# Substitutions in a nanobody against the flagellar protein FlgN

The target is FlgN from Burkholderiaceae: MTRGEAVKRLIMNLRGDLARYEAFGDLLEKQLLAALSHDGVEMSRINAEVLVLAETLSVNLKARRVLAASIVGGDGPATIGDVLAKLSAAPREVLSRESQRFAECVERCKRLNERNAELIVSQQEILQRVFQKGDDLYAPN

The starting nanobody, numbered sequentially like the target: QVQLQESGGGLVQAGGSLRLSCAVSGISLSEVNLYWYRQAPGKQRELVAIILNDGITAYADSAKGRFTISRDNTKNTVYLQMDNLKPEDTAVYYCNALDRSGDYWGQGTQVTVSS

Co-folded model of the target and the binder:
Amino acid sequence: MTRGEAVKRLIMNLRGDLARYEAFGDLLEKQLLAALSHDGVEMSRINAEVLVLAETLSVNLKARRVLAASIVGGDGPATIGDVLAKLSAAPREVLSRESQRFAECVERCKRLNERNAELIVSQQEILQRVFQKGDDLYAPN
Amino acid sequence: QVQLQESGGGLVQAGGSLRLSCAVSGISLSEVNLYWYRQAPGKQRELVAIILNDGITAYADSAKGRFTISRDNTKNTVYLQMDNLKPEDTAVYYCNALDRSGDYWGQGTQVTVSS
């Protein structure tokens, strides 16, 4: 796989998960509504959807890590900054823009989940599963 | 830029009513979900009511049956009608919106319910 192909696949992977994080934020807002209404059936439905999204996001994160490592070629985990440093101006601009949009959407979901944690006992498990510390390439710190 | 401004607070006797307003600028109510919170002295803030961008509402147990959240999209304003007020409703009331660009809060409006 060429570096150019790996970069295109990385951008497409990020765009796919951007849409998934937007849907996740919408579920978190519905979750708060269900919690206030004491709607256990709706809460169970939402939690099932969140777990499916969390699994898909985890799989896609692993794929992004492989793509980033192939682009950078070093011995350590690749960051978004490491990837950007390897790119010419045009793909660098596209990836920088997409990764900023991605980070904003993930941060929205983190803030929504933290708000819901004030009301809902299970939110700490979601926070740990989805919003892992450390790797800036694919998940918020 | 998104801004929220609460008004309509004041002093009222127990059993009375107040209507709070949250004037929104920089974003349309059709694009955002809005929340009323309150914070009594020495307590953590608590969620009171929600209105979603499609008009669906929900209430905390402490508010159900007494408080009504509503909106007027032509004035870009959200309201909290508070009836049968009790001394324990005494708090600063905050309007909140959260979207991808940020977490926006008003300055708050004081509600004081005397016994």

All structures and binding effects described here are computed predictions, not measurements.

## Tyrosine 35 to phenylalanine

What happens when the nanobody's Tyr35, in CDR1, loses its hydroxyl group?

The substitution is expected to reduce affinity sharply. Tyr35 only grazes the target's Glu29, Leu32 and Arg115, yet with phenylalanine no reliable complex is predicted. Such light contacts do not explain the drop, though the hydroxyl may suit the charged surroundings. The starting design remains the parent sequence.

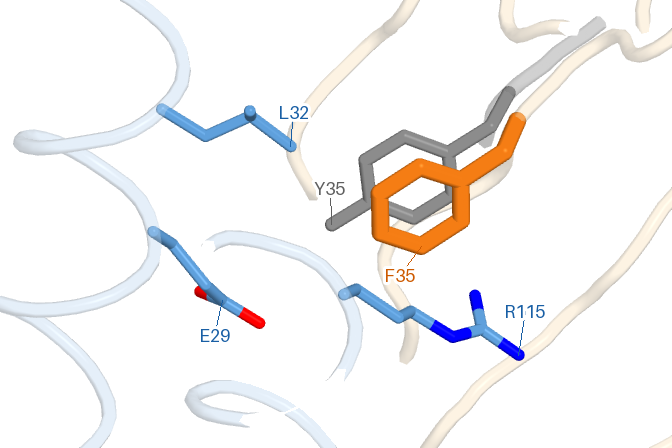
Tyrosine 35 to phenylalanine near Glu29, Leu32 and Arg115, with the old side chain gray, the new one orange and target residues blue. The close-ups each come from a single predicted structure, whose polar contacts are dashed; only those that persist from model to model count as bonds in the text.

## Tyrosine 59 to phenylalanine

How does the same change fare in CDR2?

It is predicted to be neutral. Either ring merely brushes the target's Leu36, so this hydroxyl appears dispensable. Elsewhere, the binder's Tyr35 gains a hydrogen bond to target Glu29. The parent sequence is kept.

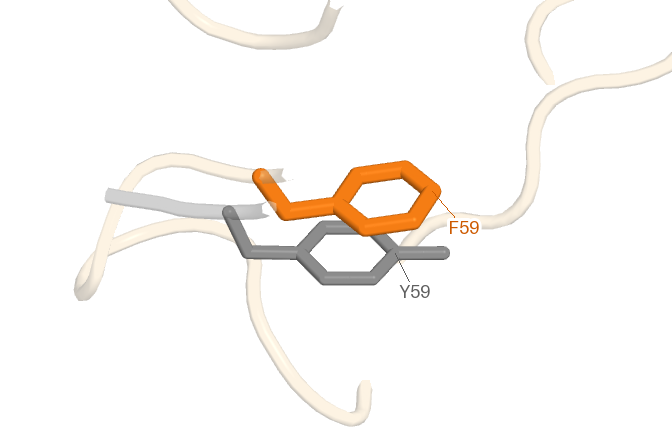
Tyrosine 59 to phenylalanine, with no target residue near enough to draw.

## Leucine 52 to tryptophan

What does a larger hydrophobic side chain do at this CDR2 position?

It brings a large predicted loss. Leu52 rests against the target's Leu33, whereas the tryptophan variant has no dependable binding mode. The indole ring is probably too bulky for a spot that accommodates leucine, and Leu52 stays.

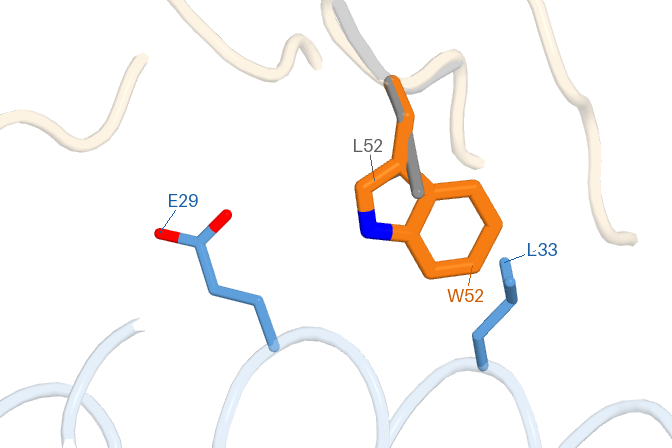
Leucine 52 to tryptophan, overlaid on the earlier design's pose, with target Glu29 and Leu33.

## Asparagine 53 to arginine

How does a long, positive side chain fare at the next CDR2 position?

Arginine is expected to enhance affinity. Asn53 has no lasting contact with the target, but Arg53 forms salt bridges with its Asp26 and Glu29. These seem to outweigh both the nearby positive charge of target Arg108 and the lost packing of binder Ala58 on target Leu33. This variant becomes the parent sequence.

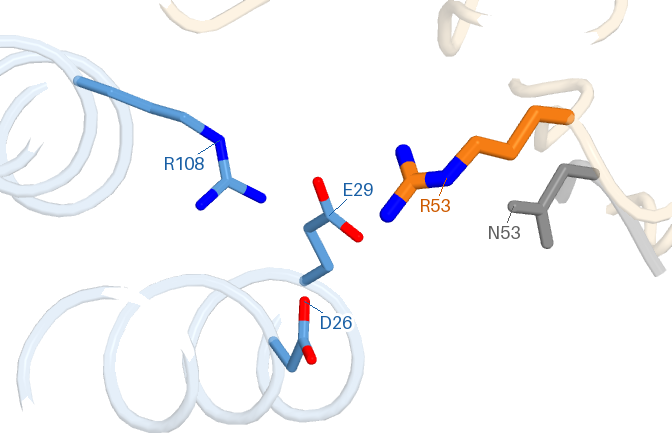
Asparagine 53 to arginine, with target Asp26, Glu29 and Arg108.

## Serine 101 to tyrosine

What follows from putting an aromatic ring at this CDR3 position?

The variant ranks worse. Ser101 makes no consistent contact, and tyrosine only skims the target's Glu104 and Arg111. The binder's Ile56 and Ala58 gain packing on target Leu33, but its Arg100 loses a salt bridge to Glu22 and its Lys64 a hydrogen bond to the Leu36 backbone. Those indirect losses may account for the result. Serine is retained.

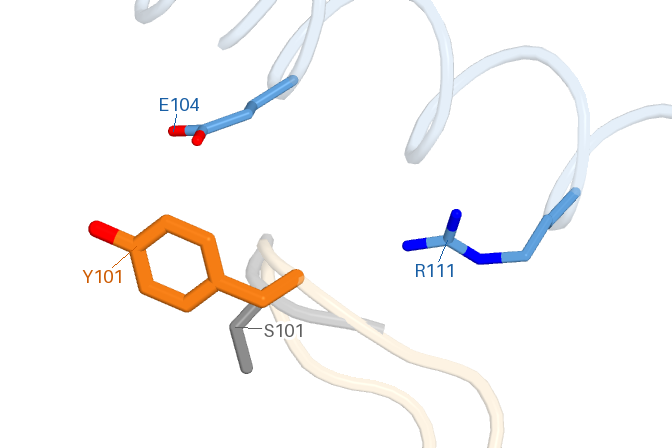
Serine 101 to tyrosine, with target Glu104 and Arg111.

## Glycine 102 to tryptophan

What if the neighboring CDR3 glycine takes on a large side chain?

Tryptophan is predicted to be strongly deleterious. Both residues make only glancing contact with the target's Arg111, so the contacts offer no explanation. The loop may need glycine's small size or backbone freedom, and the parent sequence keeps it.

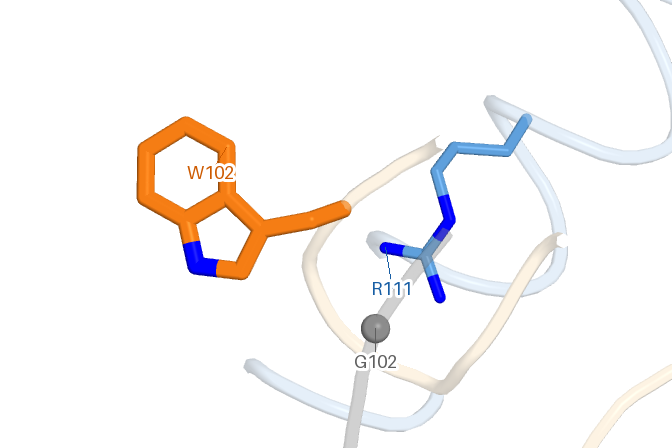
Glycine 102 to tryptophan, with target Arg111.

## Arginine 53 to serine

How does a small polar residue compare with arginine in CDR2?

Serine is expected to hurt. It escapes the like charge of target Arg108, but gives up the salt bridges to Asp26 and Glu29 and finds no steady partner. The attraction apparently matters more than the repulsion, so Arg53 stays.

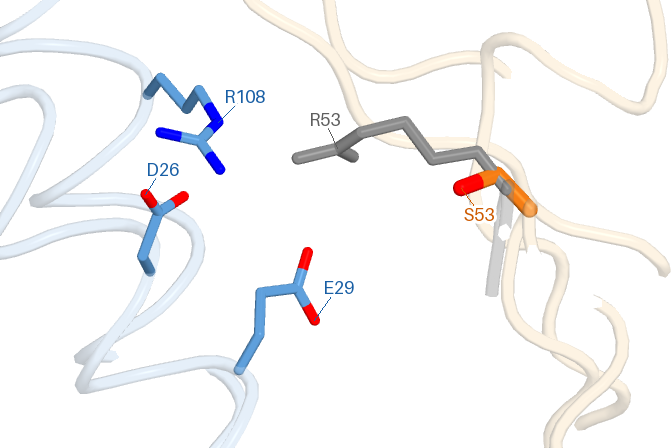
Arginine 53 to serine, with target Asp26, Glu29 and Arg108.

## Aspartate 103 to tryptophan

What comes of trading this CDR3 acid for an aromatic ring?

The result is a large predicted loss. Asp103 lies against the target's Arg111 and forms a salt bridge with Arg115, while the variant yields no trustworthy model of the complex. A small acid plausibly suits this basic surface better than a bulky, uncharged ring. The substitution is dropped.

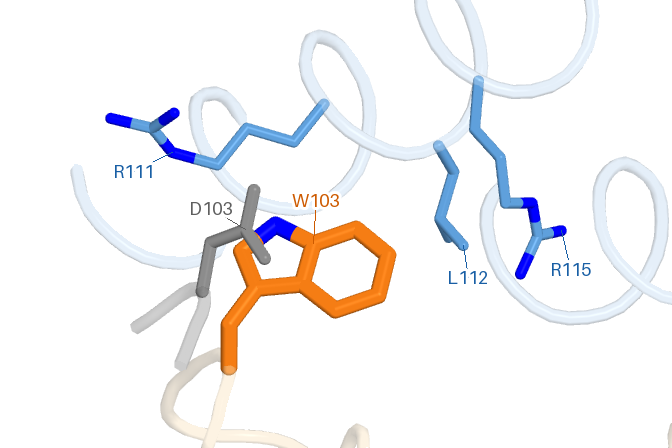
Aspartate 103 to tryptophan, with target Arg111, Leu112 and Arg115.

## Leucine 98 to methionine

What does an unbranched hydrophobic side chain do at this CDR3 position?

Methionine is predicted to be beneficial. Leu98 packs against the target's Arg111 and Leu112, and Met98 keeps both while also reaching Arg115. Elsewhere, binder Tyr35 settles against target Leu32, and binder Ile56 and Ala58 against Leu33, although Lys64 loses its hydrogen bond to the target backbone. Methionine's flexibility may let the surfaces fit more closely. Met98 joins Arg53 in the parent sequence.

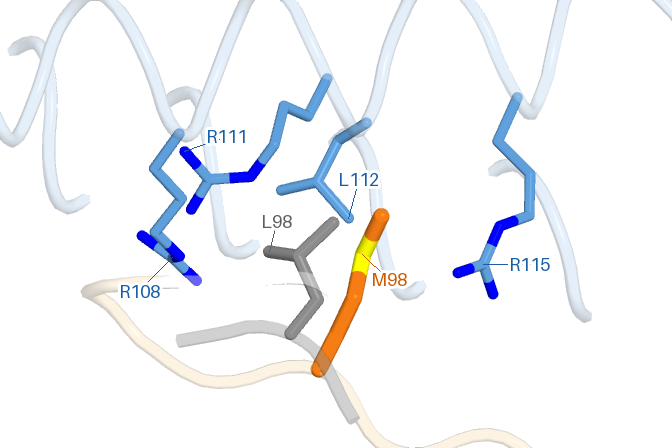
Leucine 98 to methionine, with target Arg108, Arg111, Leu112 and Arg115.

## Arginine 100 to lysine

How does swapping one basic residue for another in CDR3 turn out?

Predicted affinity is essentially unchanged. Lysine preserves the salt bridge to the target's Glu22 and the backbone hydrogen bond to its Arg111. It also avoids Arg100's closeness to the like-charged target Arg101, without evident benefit. Either positive side chain seems to serve, and Arg100 is kept.

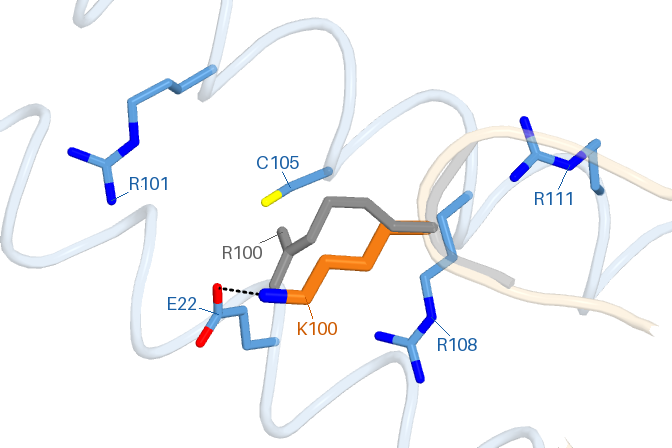
Arginine 100 to lysine, with target Glu22, Arg101, Cys105, Arg108 and Arg111.

## Arginine 53 to lysine

And what does that swap do in CDR2?

Here lysine is expected to reduce affinity. In the current parent sequence, Arg53 pairs with the target's Glu29 and sits near Arg108. Lys53 holds no stable contact, though binder Tyr37 gains packing on target Arg115. Since asparagine, serine and lysine all fail to engage, arginine's reach and broad guanidinium group probably matter beyond charge alone. Arg53 remains.

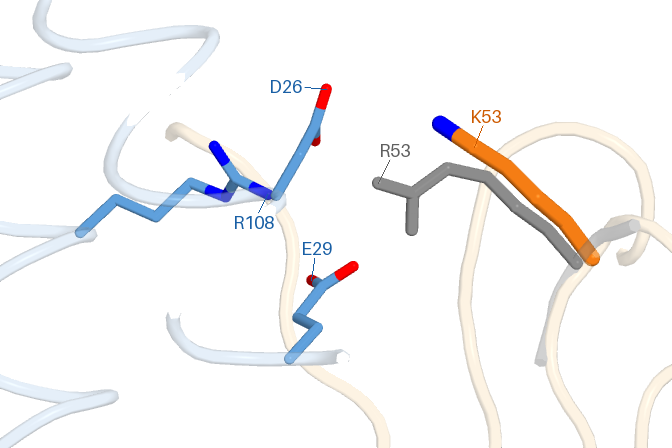
Arginine 53 to lysine, with target Asp26, Glu29 and Arg108.

## Isoleucine 50 to leucine

What is the effect of moving a side-chain branch in CDR2?

Leucine ranks worse. Both isomers pack against the target's Leu32, Leu33 and Leu36, but the surrounding contacts shift. The binder's Tyr35, Ala58 and Met98 lose packing on target Leu32, Leu33 and Arg115, respectively. In exchange, binder Tyr37 meets Arg115, and Ala58 and Lys64 engage Leu36. Isoleucine's shape may seat the nanobody better on this patch, and it stays.

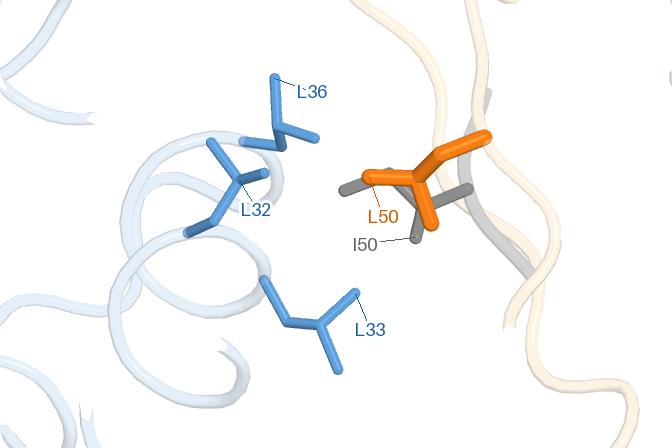
Isoleucine 50 to leucine, with target Leu32, Leu33 and Leu36.

## Aspartate 103 to tryptophan, with Met98 present

How does this CDR3 substitution behave in the updated parent sequence?

It is again expected to hurt badly. Tryptophan now lies against the target's Arg111 and Arg115, replacing the salt bridge to Arg115. Binder Lys64 regains its hydrogen bond to the target backbone, but Tyr35, Ala58 and Met98 lose packing on target Leu32, Leu33 and Arg115. The ring's bulk may disturb the wider fit, compounding the loss of charge. Asp103 is retained.

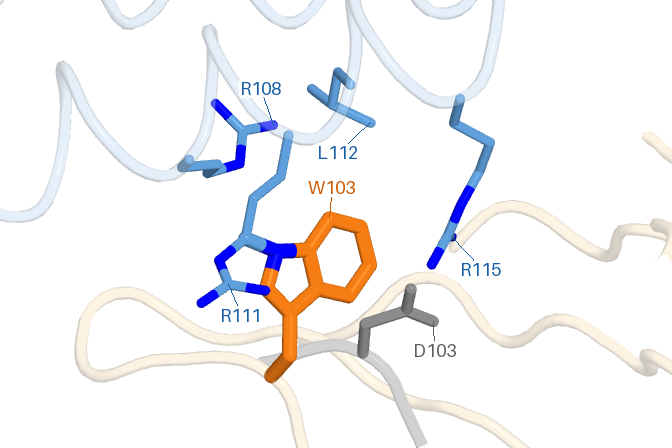
Aspartate 103 to tryptophan, with target Arg108, Arg111, Leu112 and Arg115.

## Asparagine 33 to proline

What happens when a polar CDR1 residue gives way to a rigid ring?

The substitution brings a predicted gain. Asn33 hydrogen-bonds to the target's Glu29, whereas proline packs against it. Target Arg115 changes partners, losing binder Met98 and the Asp103 salt bridge but gaining a hydrogen bond with Tyr35. Binder Ala58 and Arg100 add packing on target Leu36 and Glu104, respectively. Proline may steady CDR1 in a shape that favors this arrangement. Pro33 enters the parent sequence.

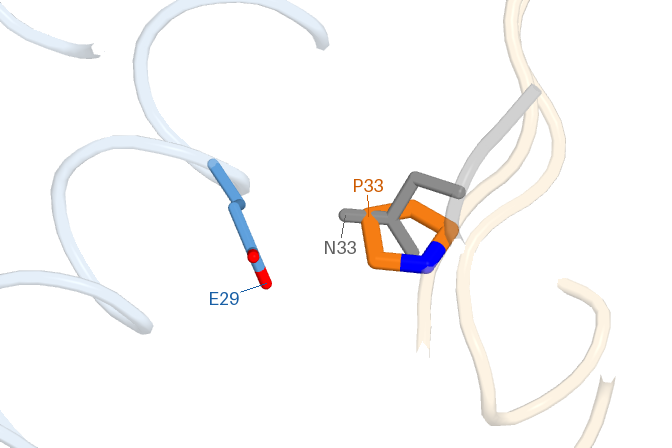
Asparagine 33 to proline, with target Glu29.

## Serine 101 to tyrosine, with Met98 and Pro33 present

How does tyrosine fare at this CDR3 position now?

This time it is predicted to be neutral. Ser101 only brushes the target's Arg111, while Tyr101 packs against Glu104, and binder Arg100 shifts its packing from target Cys105 to Arg108. The salt bridge to Glu22 survives, which may explain why the earlier penalty does not recur. Serine stays.

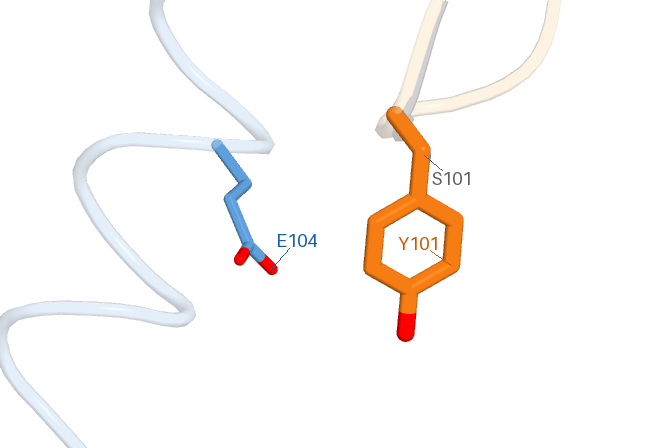
Serine 101 to tyrosine, with target Glu104.

## What FlgN wants from a binder

The best design carries Pro33, Arg53 and Met98. It ranks far better than the start, and its interface is predicted with confidence.

Its sequence is: QVQLQESGGGLVQAGGSLRLSCAVSGISLSEVPLYWYRQAPGKQRELVAIILRDGITAYADSAKGRFTISRDNTKNTVYLQMDNLKPEDTAVYYCNAMDRSGDYWGQGTQVTVSS

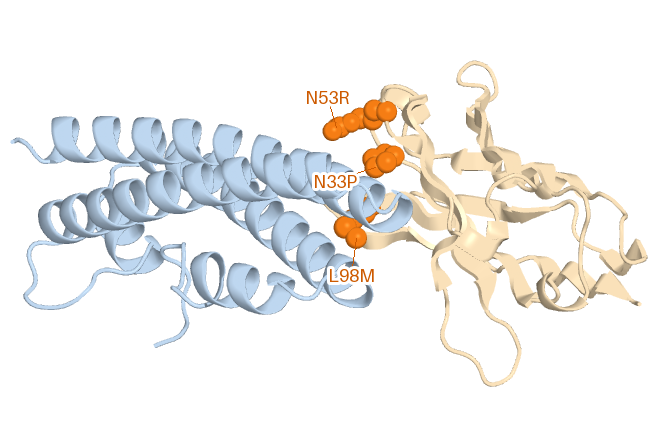
The final complex, with FlgN pale blue, the nanobody pale orange and the side chains that differ from the start as orange spheres.

The predictions favor well-fitted hydrophobic side chains over the target's Leu32, Leu33 and Leu36. The binder supplies framework Leu47 and CDR2's Ile50, Leu52, Ile56 and Ala58, with framework Asp61 hydrogen-bonding to target His38 nearby. Shape counts, as isoleucine is preferred to leucine at 50, and leucine to tryptophan at 52.

Facing the target's acidic residues, the predictions favor arginine at binder position 53, which pairs with Asp26 in the final model, and proline at 33 against Glu29. Either arginine or lysine serves at 100, opposite Glu22, with the final arginine also pairing with Glu104.

Around the target's Arg111, Leu112 and Arg115, they favor a flexible methionine at binder position 98 and tyrosine at 35, which joins binder Asn96 in hydrogen-bonding to Arg115. Gly102 and Asp103 are best kept, even though the final model lacks the latter's salt bridge.

The predictions argue most strongly against tryptophan at binder positions 52, 102 or 103 and phenylalanine at 35. Serine or lysine at 53 is also expected to hurt, and tyrosine at 101 is neutral at best.